How does a binder grip a surface that mixes oily and aromatic side chains with exposed backbone and charges of both signs? It has to cover the nonpolar parts without leaving polar groups short of partners. That is the problem posed by this site on Immunity protein 53 of a polymorphic toxin system, from Bacteroidota.

Target sequence: MKIFISPLAKPDWAVDKDVFIEALRTNWKEVIINKIEDESRKYSFTWSITQNDKDVLEGKLDKDGSTFVLESEDYLLLYKCSLYCREFMPSTAHIIFYDENYSFNLELNDKLSKKDFIDVL

The binder is a 116-residue nanobody with three binding loops, CDR1 to CDR3.

Starting sequence: QVQLQESGGGLVQAGGSLRLSCAASGNSISTYVVGWYRQAPGKEREFVAGILRSSTYYADSVKGRFTISRDNAKNTVYLQMNSLKPEDTAVYYCAAYNLLKDTEYWGQGTQVTVSS

Predicted structure:
Amino acid sequence: MKIFISPLAKPDWAVDKDVFIEALRTNWKEVIINKIEDESRKYSFTWSITQNDKDVLEGKLDKDGSTFVLESEDYLLLYKCSLYCREFMPSTAHIIFYDENYSFNLELNDKLSKKDFIDVL
Amino acid sequence: QVQLQESGGGLVQAGGSLRLSCAASGNSISTYVVGWYRQAPGKEREFVAGILRSSTYYADSVKGRFTISRDNAKNTVYLQMNSLKPEDTAVYYCAAYNLLKDTEYWGQGTQVTVSS
């Protein structure tokens, strides 16, 4: 499952890439981070979480620092990482998660239950 | 290219109702996030309500009083504003935003004035 996490409109803020990367290293034991220094590229960095040498989740942050892209077949991990990403966006922002075809879209906040998240996937 | 035209603004007494319309031309906005924003004098523009497909989103200050809706056949989005308060006084703007293409369009705004 591939999901997008972004504000409802173009924001006047950006996720601090260096703060987010440092937090990834602190909170995830088996994370691989790839910085993308080419400013013409769509994403500024990617990360992956591995288990037994297999990628179980991939994440990306767009170059504007406003949209996360997460991909995983582990829906509980997808939920946990979605809430984690949300914490780095302003608490006053209206943040949604959605798929590329808009089959679903729903507000992402600290009150979103695991059941409500997984049920829309 | 998309052009957005707001209408339906005006003067109303507190407790009254207004319905704003955002009519789009040039291209369909059926896959856009369409939002209403407002700006009072001396304040920053703030989000009011948004719609993407059938999902709706509201600022806490308007929940239960305002309803956003979409008529794709008319390429138009509405904001029904009930139980209006003086603090709802602002210029209301419509915006259409394509999340995947990062393109946005704005209307010119319509004045809403709520007297006490």
């Amino acid at each position: 499952m591939k999901i997008f996490i972004s504000p409802l409109a173009k924001p006047d803020w950006a996720v601090d890439k260096d703060v987010f990367i440092e937090a990834l290293r602190t909170n995830w034991k088996e994370v691989i981070i790839n910085k993308i220094e080419d400013e013409s590229r769509k994403y500024s960095f990617t990360w992956s979480i591995t288990q037994n040498d297999k990628d179980v989740l991939e994440g990306k942050l767009d170059k504007d620092g406003s949209t996360f892209v997460l991909e995983s077949e582990d829906y509980l991990l997808l939920y946990k990482c979605s809430l984690y990403c949300r914490e780095f966006m302003p608490s006053t922002a209206h943040i949604i998660f959605y798929d590329e075809n808009y089959s679903f879209n729903l507000e992402l906040n600290d009150k979103l239950s695991k059941k409500d998240f997984i049920d829309v996937l | 290219q998309v052009q957005l035209q707001e209408s339906g603004g005006g003067l109303v007494q507190a407790g009254g109702s207004l319905r704003l319309s955002c009519a789009a031309s040039g291209n369909s906005i059926s896959t856009y996030v369409v939002g209403w924003y407002r700006q009072a004098p001396g304040k920053e523009r703030e989000f009011v309500a948004g719609i993407l497909r059938s999902s709706t989103y509201y600022a806490d200050s308007v929940k239960g009083r305002f309803t956003i809706s979409r008529d794709n056949a008319k390429n138009t989005v509405y904001l029904q504003m009930n139980s209006l308060k003086p603090e709802d006084t602002a210029v209301y703007y419509c915006a259409a935003y394509n999340l995947l293409k990062d393109t946005e369009y704005w209307g010119q705004g319509t004045q809403v004035t709520v007297s006490s």

All structures and binding effects here are computed, not measured. Numbering runs sequentially along each chain, not by an antibody scheme. Each step makes substitutions in the binder and is compared with the parent sequence, the best design so far.

## Step 1: Positions 53 and 97

Binder Arg53 in CDR2 grazes target Asn101, Tyr102 and Asn105, while Tyr97 in CDR3 lies against the target loop of Leu8, Ala9 and Lys10. What does p.Arg53Phe + p.Tyr97Arg do?

Result: The pair is predicted to impair binding. Phe53 rests on target Tyr102, and Arg97 hydrogen-bonds to the target loop's backbone but no longer packs against Leu8. Binder Asp102 loses its salt bridge to target Lys10, and these losses may outweigh the gains.

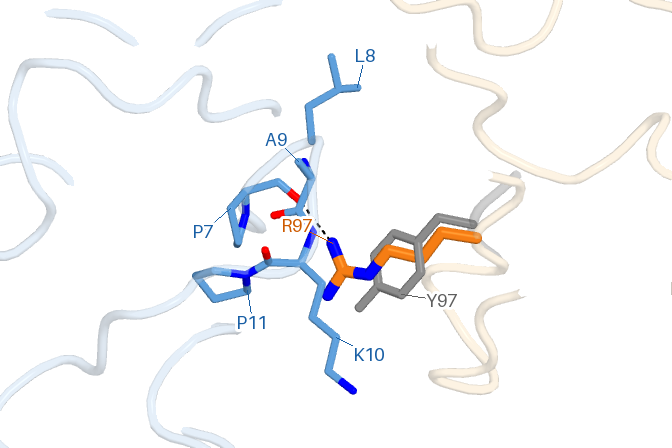
The p.Tyr97Arg substitution beside target Pro7 to Pro11, with the old side chain gray, the new one orange and target residues blue. Only one of the repeated predictions is pictured each time, with dashes for its possible hydrogen bonds; a bond that most other predictions lack is treated as absent in the text.

## Step 2: Positions 57 and 97

Binder Tyr57 in CDR2 contacts target Leu8, Ile96, Leu106 and Glu107, and hydrogen-bonds to Asn105 and Leu106. With Tyr97 on the Leu8 loop also changing, how does p.Tyr57Lys + p.Tyr97Phe fare?

Result: This is a far poorer predicted binder, with no reliable docking position. Lysine probably cannot reproduce tyrosine's combination of a flat ring and a hydroxyl, though Phe97 may contribute.

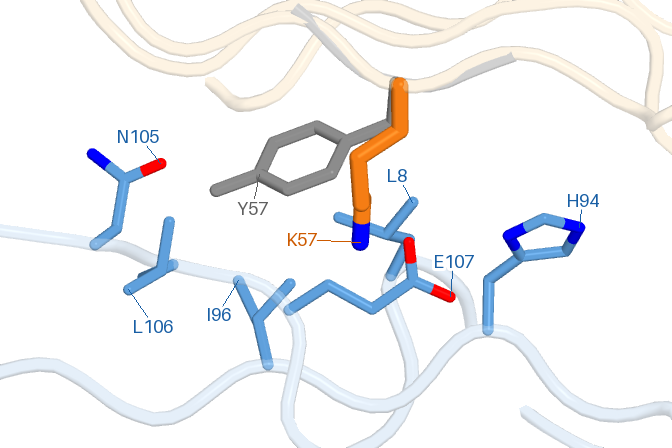
The p.Tyr57Lys variant laid onto the earlier pose, near target Leu8, Ile96 and Asn105 to Glu107.

## Step 3: Positions 97 and 99

In CDR3, Tyr97 covers the target's Leu8 loop and Leu99 meets target Tyr98 and Tyr102. Do two histidines, p.Tyr97His + p.Leu99His, suit these surfaces?

Result: They are predicted to be very harmful. Both hydrogen-bond to target backbone, but His97 gives up tyrosine's packing, CDR2 loses two bonds to target Asn105, and the Lys10 salt bridge disappears. Polar rings may fit poorly on this oily patch.

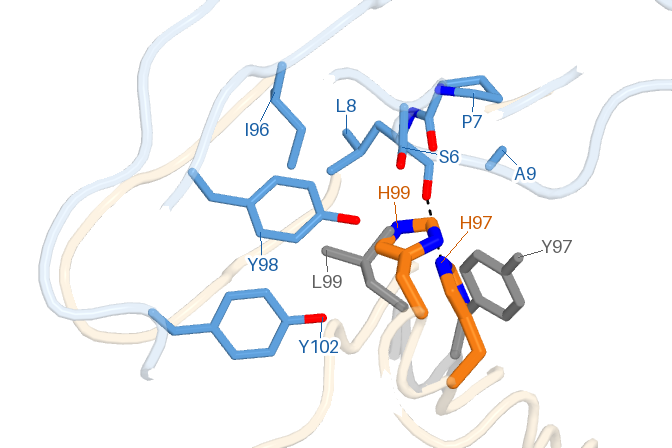
The p.Tyr97His + p.Leu99His substitutions near target Pro7, Leu8, Tyr98 and Tyr102.

## Step 4: Positions 97, 98 and 102

Beside binder Tyr97 on the Leu8 loop, Asn98 skims target Tyr102. Binder Asp102 pairs with target Lys10 but sits near the like-charged Asp64. What follows from p.Tyr97Thr + p.Asn98Leu + p.Asp102Gly?

Result: The set is predicted to diminish binding. Thr97 and Leu98 hardly reach the target, and Gly102 makes no lasting contact. Removing the repulsion apparently does not repay the lost packing and salt bridge.

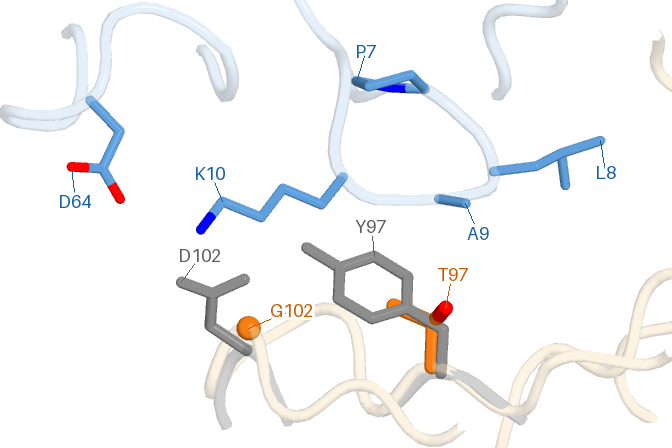
The p.Tyr97Thr + p.Asp102Gly substitutions near target Leu8, Ala9, Lys10 and Asp64.

## Step 5: Positions 100 and 102

Binder Leu100 in CDR3 touches target Phe4, Glu100 and Tyr102, and binder Asp102 lies near target Lys10 and Asp64. How does p.Leu100Phe + p.Asp102Met compare?

Result: It is predicted to improve binding and becomes the parent sequence. Phe100 adds contact with target Tyr98, while neutral Met102 rests against Asp64. Wider aromatic contact, relief of repulsion, or both could explain the gain.

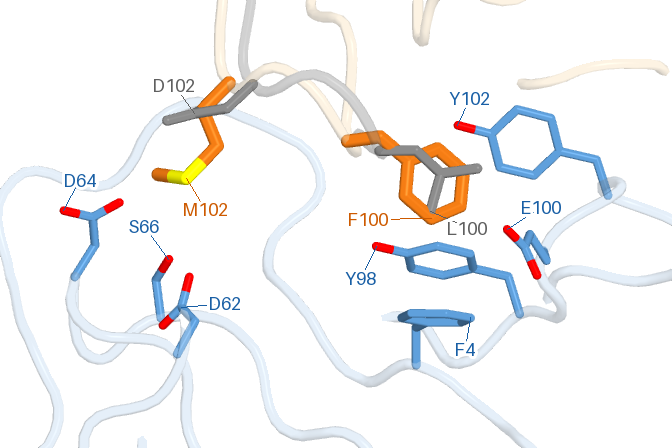
The p.Leu100Phe + p.Asp102Met substitutions near target Phe4, Asp64, Tyr98 and Tyr102.

## Step 6: Positions 33 and 55

Binder Val33 in CDR1 touches target Leu8, and Ser55 in CDR2 hydrogen-bonds to both the backbone and side chain of target Asn105. What is the effect of p.Val33Ala + p.Ser55Arg?

Result: The pair is predicted to be harmful. Arg55 keeps the backbone bond and lies along target Asn105 and Leu106, but binder Tyr57 loses some contact with both. Ala33 still reaches Leu8, presumably covering less of it.

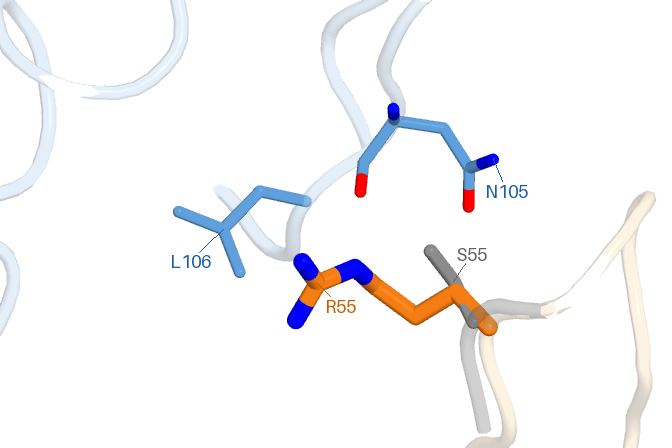
The p.Ser55Arg substitution beside target Asn105 and Leu106.

## Step 7: Positions 33, 55 and 100

Binder Val33 and Ser55 again sit at target Leu8 and Asn105, while Phe100 spans target Phe4, Tyr98, Glu100 and Tyr102. What about p.Val33Ala + p.Ser55Arg + p.Phe100Leu?

Result: This is predicted to impair binding severely. Leu100 misses target Tyr98, and Ala33 now only brushes Leu8. Only position 100 differs from step 6, so leucine appears costly in this setting.

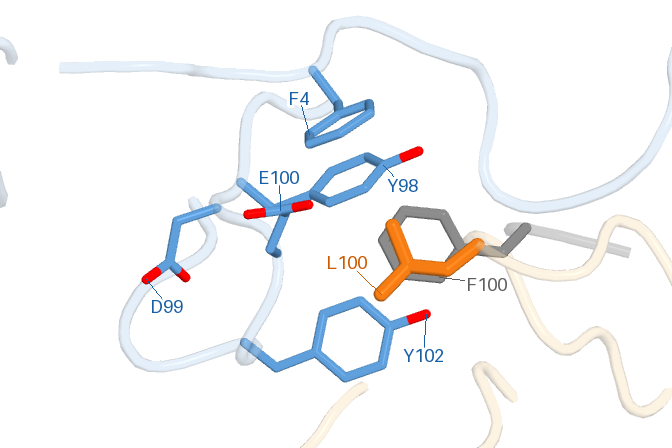
The p.Phe100Leu substitution near target Phe4, Tyr98, Glu100 and Tyr102.

## Step 8: Positions 55 and 97

Binder Ser55 bonds to target Asn105, and Tyr97 spans target Leu8 to Lys10. Where does p.Ser55Arg + p.Tyr97Thr lead?

Result: The pair is predicted to be harmless but no real gain, so the parent sequence stays. Thr97 touches only target Ala9, while binder Leu99 and Met102 pick up Leu8 and Lys10, perhaps compensating. Arg55 again lies along target Asn105 and Leu106.

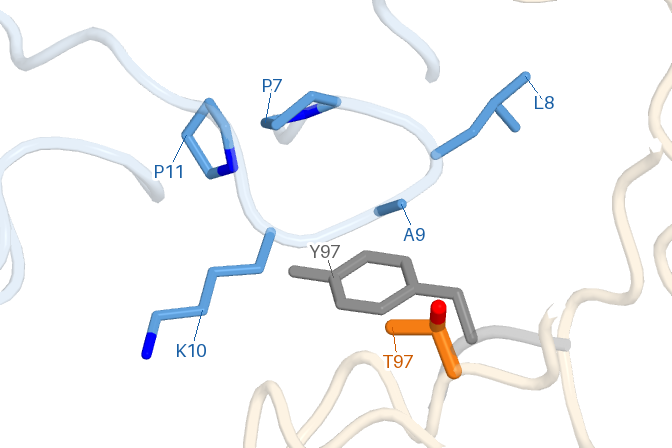
The p.Tyr97Thr substitution beside target Pro7 to Pro11.

## Step 9: Positions 57 and 97

Binder Tyr57 and Tyr97 both touch target Leu8, and Tyr57 also bonds to Asn105 and Leu106. Can p.Tyr57Met + p.Tyr97Trp take over their roles?

Result: Predicted binding is greatly diminished, and the complex cannot be placed with confidence. Methionine lacks tyrosine's hydroxyl and tryptophan may crowd the loop, but their effects cannot be separated.

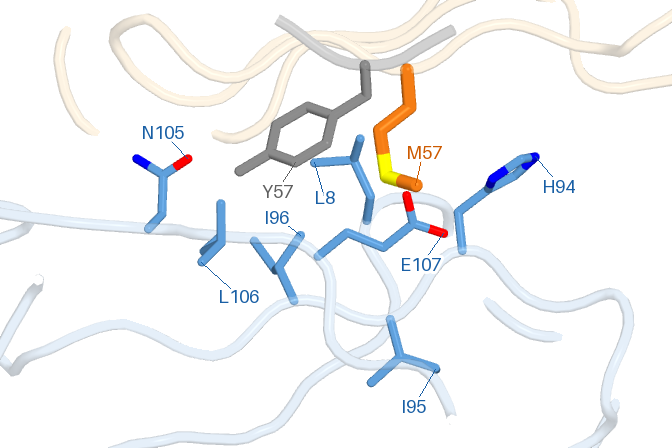
The p.Tyr57Met substitution near target Leu8, Ile96 and Asn105 to Glu107.

## Step 10: Positions 52, 97 and 99

Binder Leu52 in CDR2 touches target Tyr102 and Asn105, Tyr97 covers the Leu8 loop, and Leu99 meets target Tyr98 and Tyr102. How does p.Leu52Val + p.Tyr97Asn + p.Leu99Tyr perform?

Result: It gives a much poorer predicted binder. Val52 preserves leucine's contacts, but Asn97 scarcely meets target Leu8, and Tyr99 trades its packing for a bond to the backbone of target Pro7. Lost nonpolar contact is a likely cause.

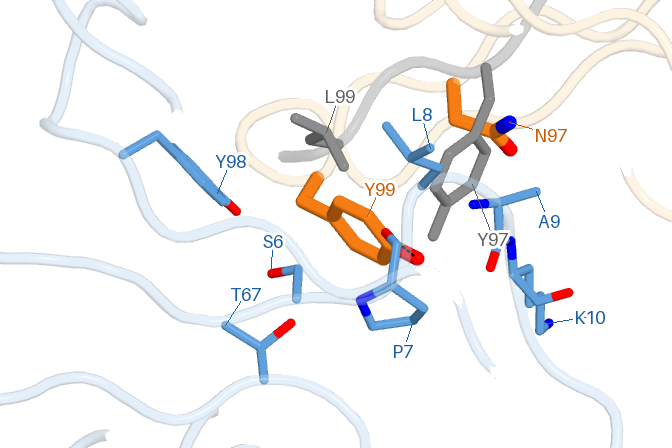
The p.Tyr97Asn + p.Leu99Tyr substitutions near target Pro7, Leu8, Ala9 and Tyr98.

## Step 11: Positions 97 and 99

Binder Tyr97 lies on the target's Leu8 loop, with Leu99 against the two target tyrosines. What happens with p.Tyr97Ala + p.Leu99Ile?

Result: The combination is predicted to be highly harmful, and no dependable arrangement emerges. Alanine removes the ring, and isoleucine, which branches closer to the backbone than leucine, may be unable to compensate.

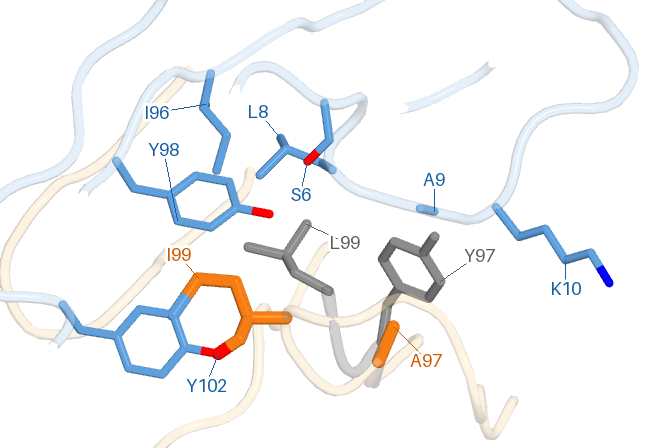
The p.Tyr97Ala + p.Leu99Ile substitutions near target Leu8, Ile96, Tyr98 and Tyr102.

## Step 12: Positions 55, 100 and 104

Binder Ser55 bonds to target Asn105, Phe100 sits among the target's aromatic rings, and Glu104 in CDR3 touches target Lys10. What does p.Ser55Arg + p.Phe100Leu + p.Glu104Asp bring?

Result: The trio is predicted to boost binding and is carried forward. Arg55 lies along target Asn105 and Leu106, Asp104 keeps Lys10, and Leu100 retains only Phe4. Binder Thr31, Arg53 and Leu99 gain contacts with target Tyr102, Asn101 and Ile96, respectively, suggesting that the interface resettles. Two of these substitutions also appear in step 7, so context evidently matters.

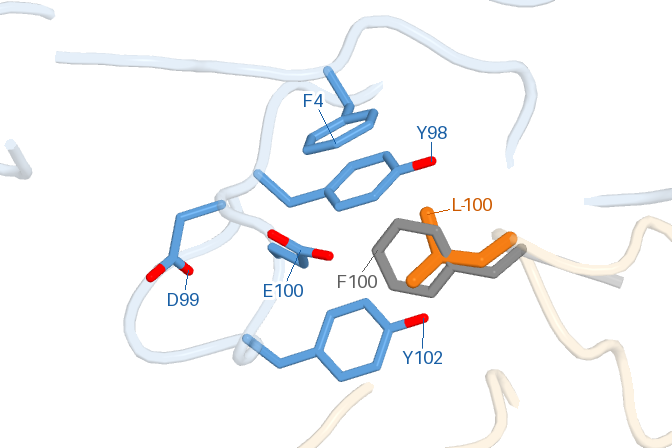
The p.Phe100Leu substitution near target Phe4, Tyr98, Glu100 and Tyr102.

## Step 13: Positions 57, 97 and 99

Binder Tyr57, Tyr97 and Leu99 together cover target Leu8, Ile96, Tyr98 and Tyr102. How does this surface receive p.Tyr57Asp + p.Tyr97His + p.Leu99Asn?

Result: The set is predicted to impair binding drastically, leaving no trustworthy pose. Smaller or more polar side chains probably cover the oily surface poorly, and Asp57 might repel target Glu107.

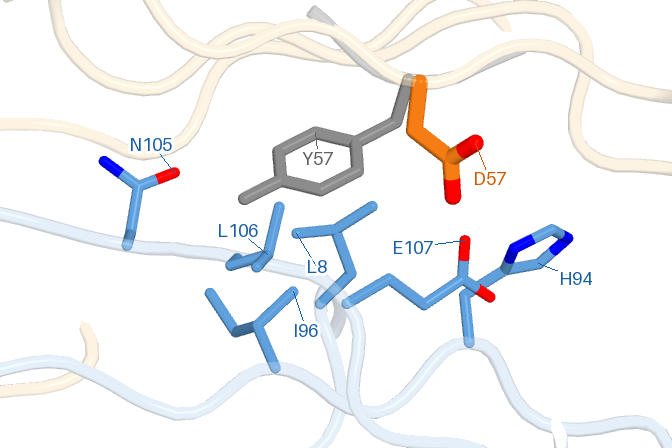
The p.Tyr57Asp variant laid onto the earlier pose, near target Leu8, Ile96 and Asn105 to Glu107.

## Step 14: Positions 58 and 102

Binder Tyr58 in CDR2 only grazes target His94, while Met102 rests against target Pro11 and Asp64. What comes of p.Tyr58Arg + p.Met102Lys?

Result: The pair is predicted to be helpful, giving a new parent sequence. Lys102 forms salt bridges with target Asp62 and Asp64 and hydrogen bonds with Ser66 and Thr67, while Arg58 stays peripheral. Matching this acidic pocket with a positive charge is the likely reason, although lysine is not tested alone.

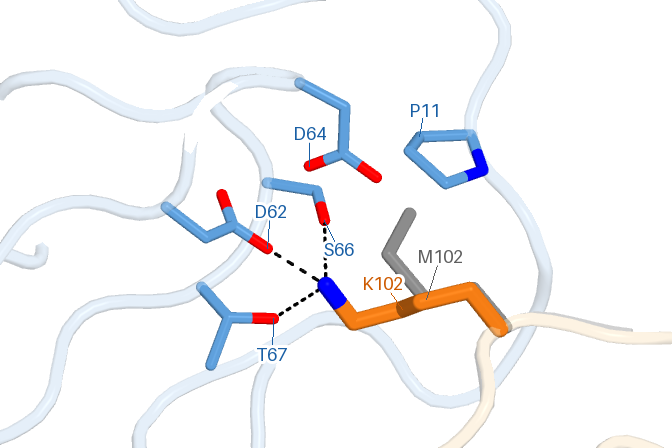
The p.Met102Lys substitution near target Asp62, Asp64, Ser66 and Thr67.

## Step 15: Positions 52 and 99

Binder Leu52 touches target Tyr102 and Asn105, and Leu99 touches target Ile96, Tyr98 and Tyr102. How do the rings of p.Leu52His + p.Leu99Trp fare?

Result: They are predicted to diminish binding sharply, and the pose becomes uncertain. These positions may prefer leucine's shape to a rigid ring.

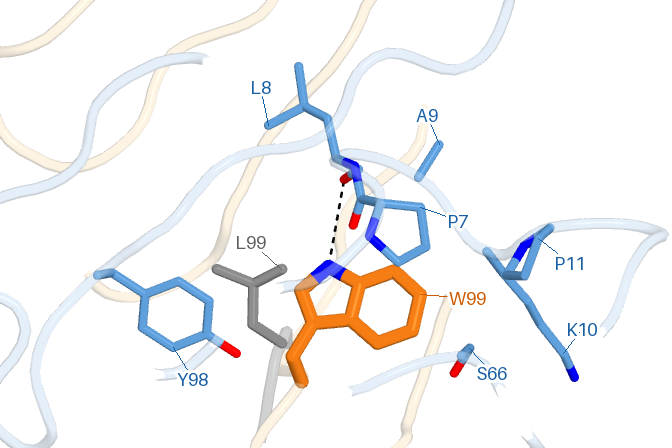
The p.Leu99Trp substitution near target Pro7 to Pro11, Ser66 and Tyr98.

## Step 16: Positions 52, 53 and 104

Binder Leu52 and Arg53 both lean on target Tyr102, and Asp104 touches target Lys10. What is the outcome of p.Leu52Phe + p.Arg53Ser + p.Asp104Pro?

Result: The variant is a far poorer predicted binder. Phe52 additionally reaches target Ile96 and Tyr98, and Pro104 keeps Lys10, but Ser53 makes little contact. Binder Leu99 and Leu100 both lose target Tyr102, and Leu100 loses Phe4, suggesting that CDR3 is displaced.

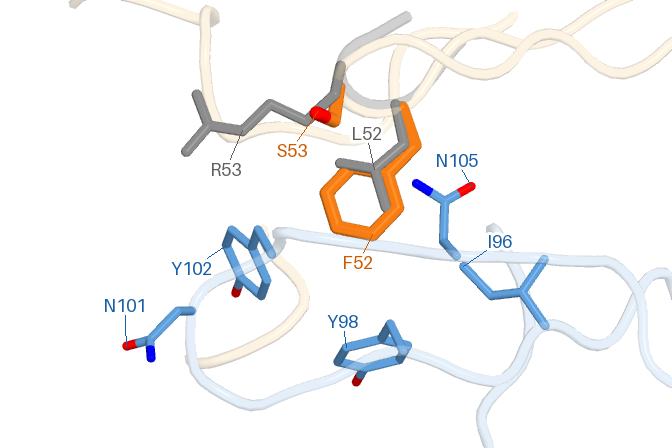
The p.Leu52Phe + p.Arg53Ser substitutions near target Ile96, Tyr98, Tyr102 and Asn105.

## Step 17: Positions 52 and 97

Binder Leu52 sits on target Tyr102 and Asn105, and Tyr97 on the Leu8 loop. Which way does p.Leu52Phe + p.Tyr97Arg move the prediction?

Result: It is predicted to impair binding. Phe52 again spreads onto target Ile96 and Tyr98 while binder Leu99 loses target Tyr102, so the ring may crowd its neighbor. Arg97 misses target Leu8, and binder Tyr57 loses its bond to Leu106.

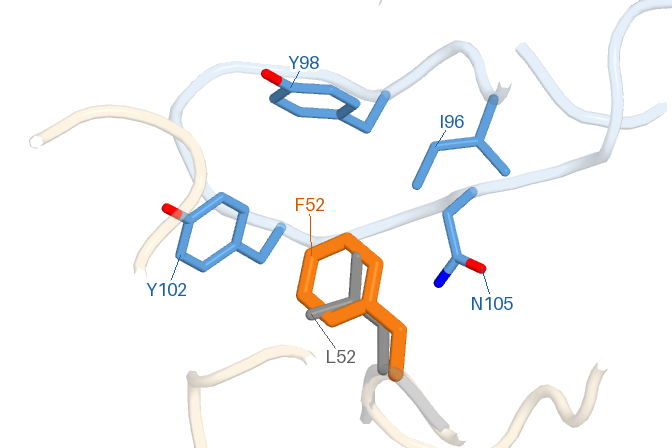
The p.Leu52Phe substitution near target Ile96, Tyr98, Tyr102 and Asn105.

## Step 18: Positions 57 and 102

Binder Tyr57 links target Leu8 and Ile96 with the Asn105 strand, and Lys102 pairs with target Asp62 and Asp64. What does p.Tyr57Thr + p.Lys102Leu do?

Result: The pair is predicted to be severely harmful, with no convincing complex. Threonine is probably too short to do tyrosine's job, and leucine cannot form salt bridges.

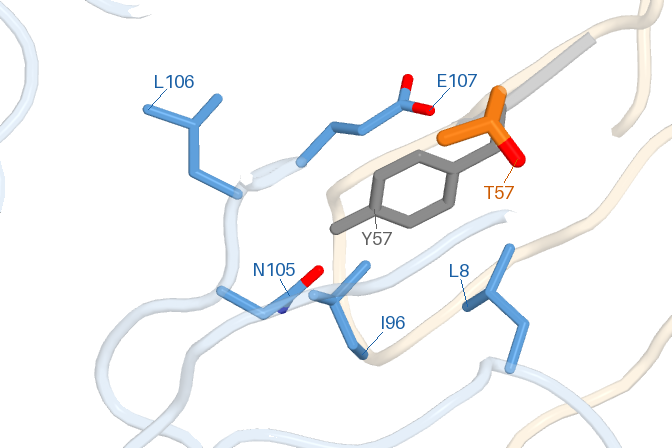
The p.Tyr57Thr variant laid onto the earlier pose, near target Leu8, Ile96 and Asn105 to Glu107.

## What this target wants

The best design comes from step 14 and differs from the start by p.Ser55Arg + p.Tyr58Arg + p.Asp102Lys + p.Glu104Asp. It is a far better predicted binder, with a confidently modelled interface.

Final sequence: QVQLQESGGGLVQAGGSLRLSCAASGNSISTYVVGWYRQAPGKEREFVAGILRSRTYRADSVKGRFTISRDNAKNTVYLQMNSLKPEDTAVYYCAAYNLLKKTDYWGQGTQVTVSS

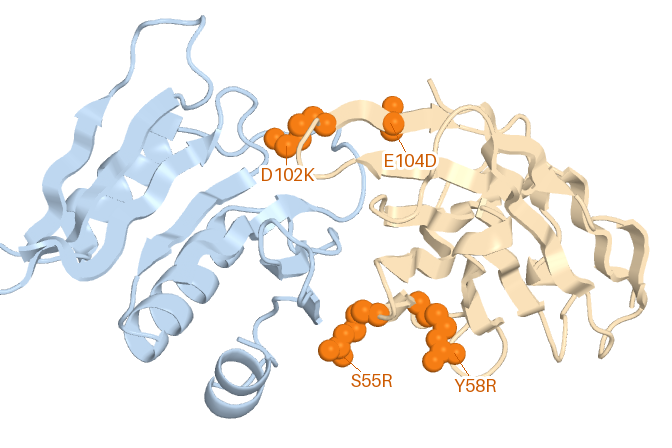
The whole final complex, with the target pale blue, the binder pale orange and side chains that differ from the start as orange spheres.

The predictions favor a nonpolar center, with binder Val33, framework Phe47, Tyr57 and Tyr97 around target Leu8, and Leu52 and Leu99 against target Tyr102. Tyr57 supplies both packing and hydrogen bonds, and every variant lacking it loses a reliable pose. No variant replacing Tyr97 gains, though one with threonine holds level. Binder position 100 accepts leucine or phenylalanine against target Phe4, depending on context.

At the rim, the predictions favor lysine at binder position 102, facing target Asp62 and Asp64, and accommodate Arg55 along target Asn105 and Asp104 beside Lys10. They argue against rings at binder positions 52 and 99, shrinking Val33, and trading central packing for isolated hydrogen bonds. Because substitutions always come in groups, these preferences remain inferences.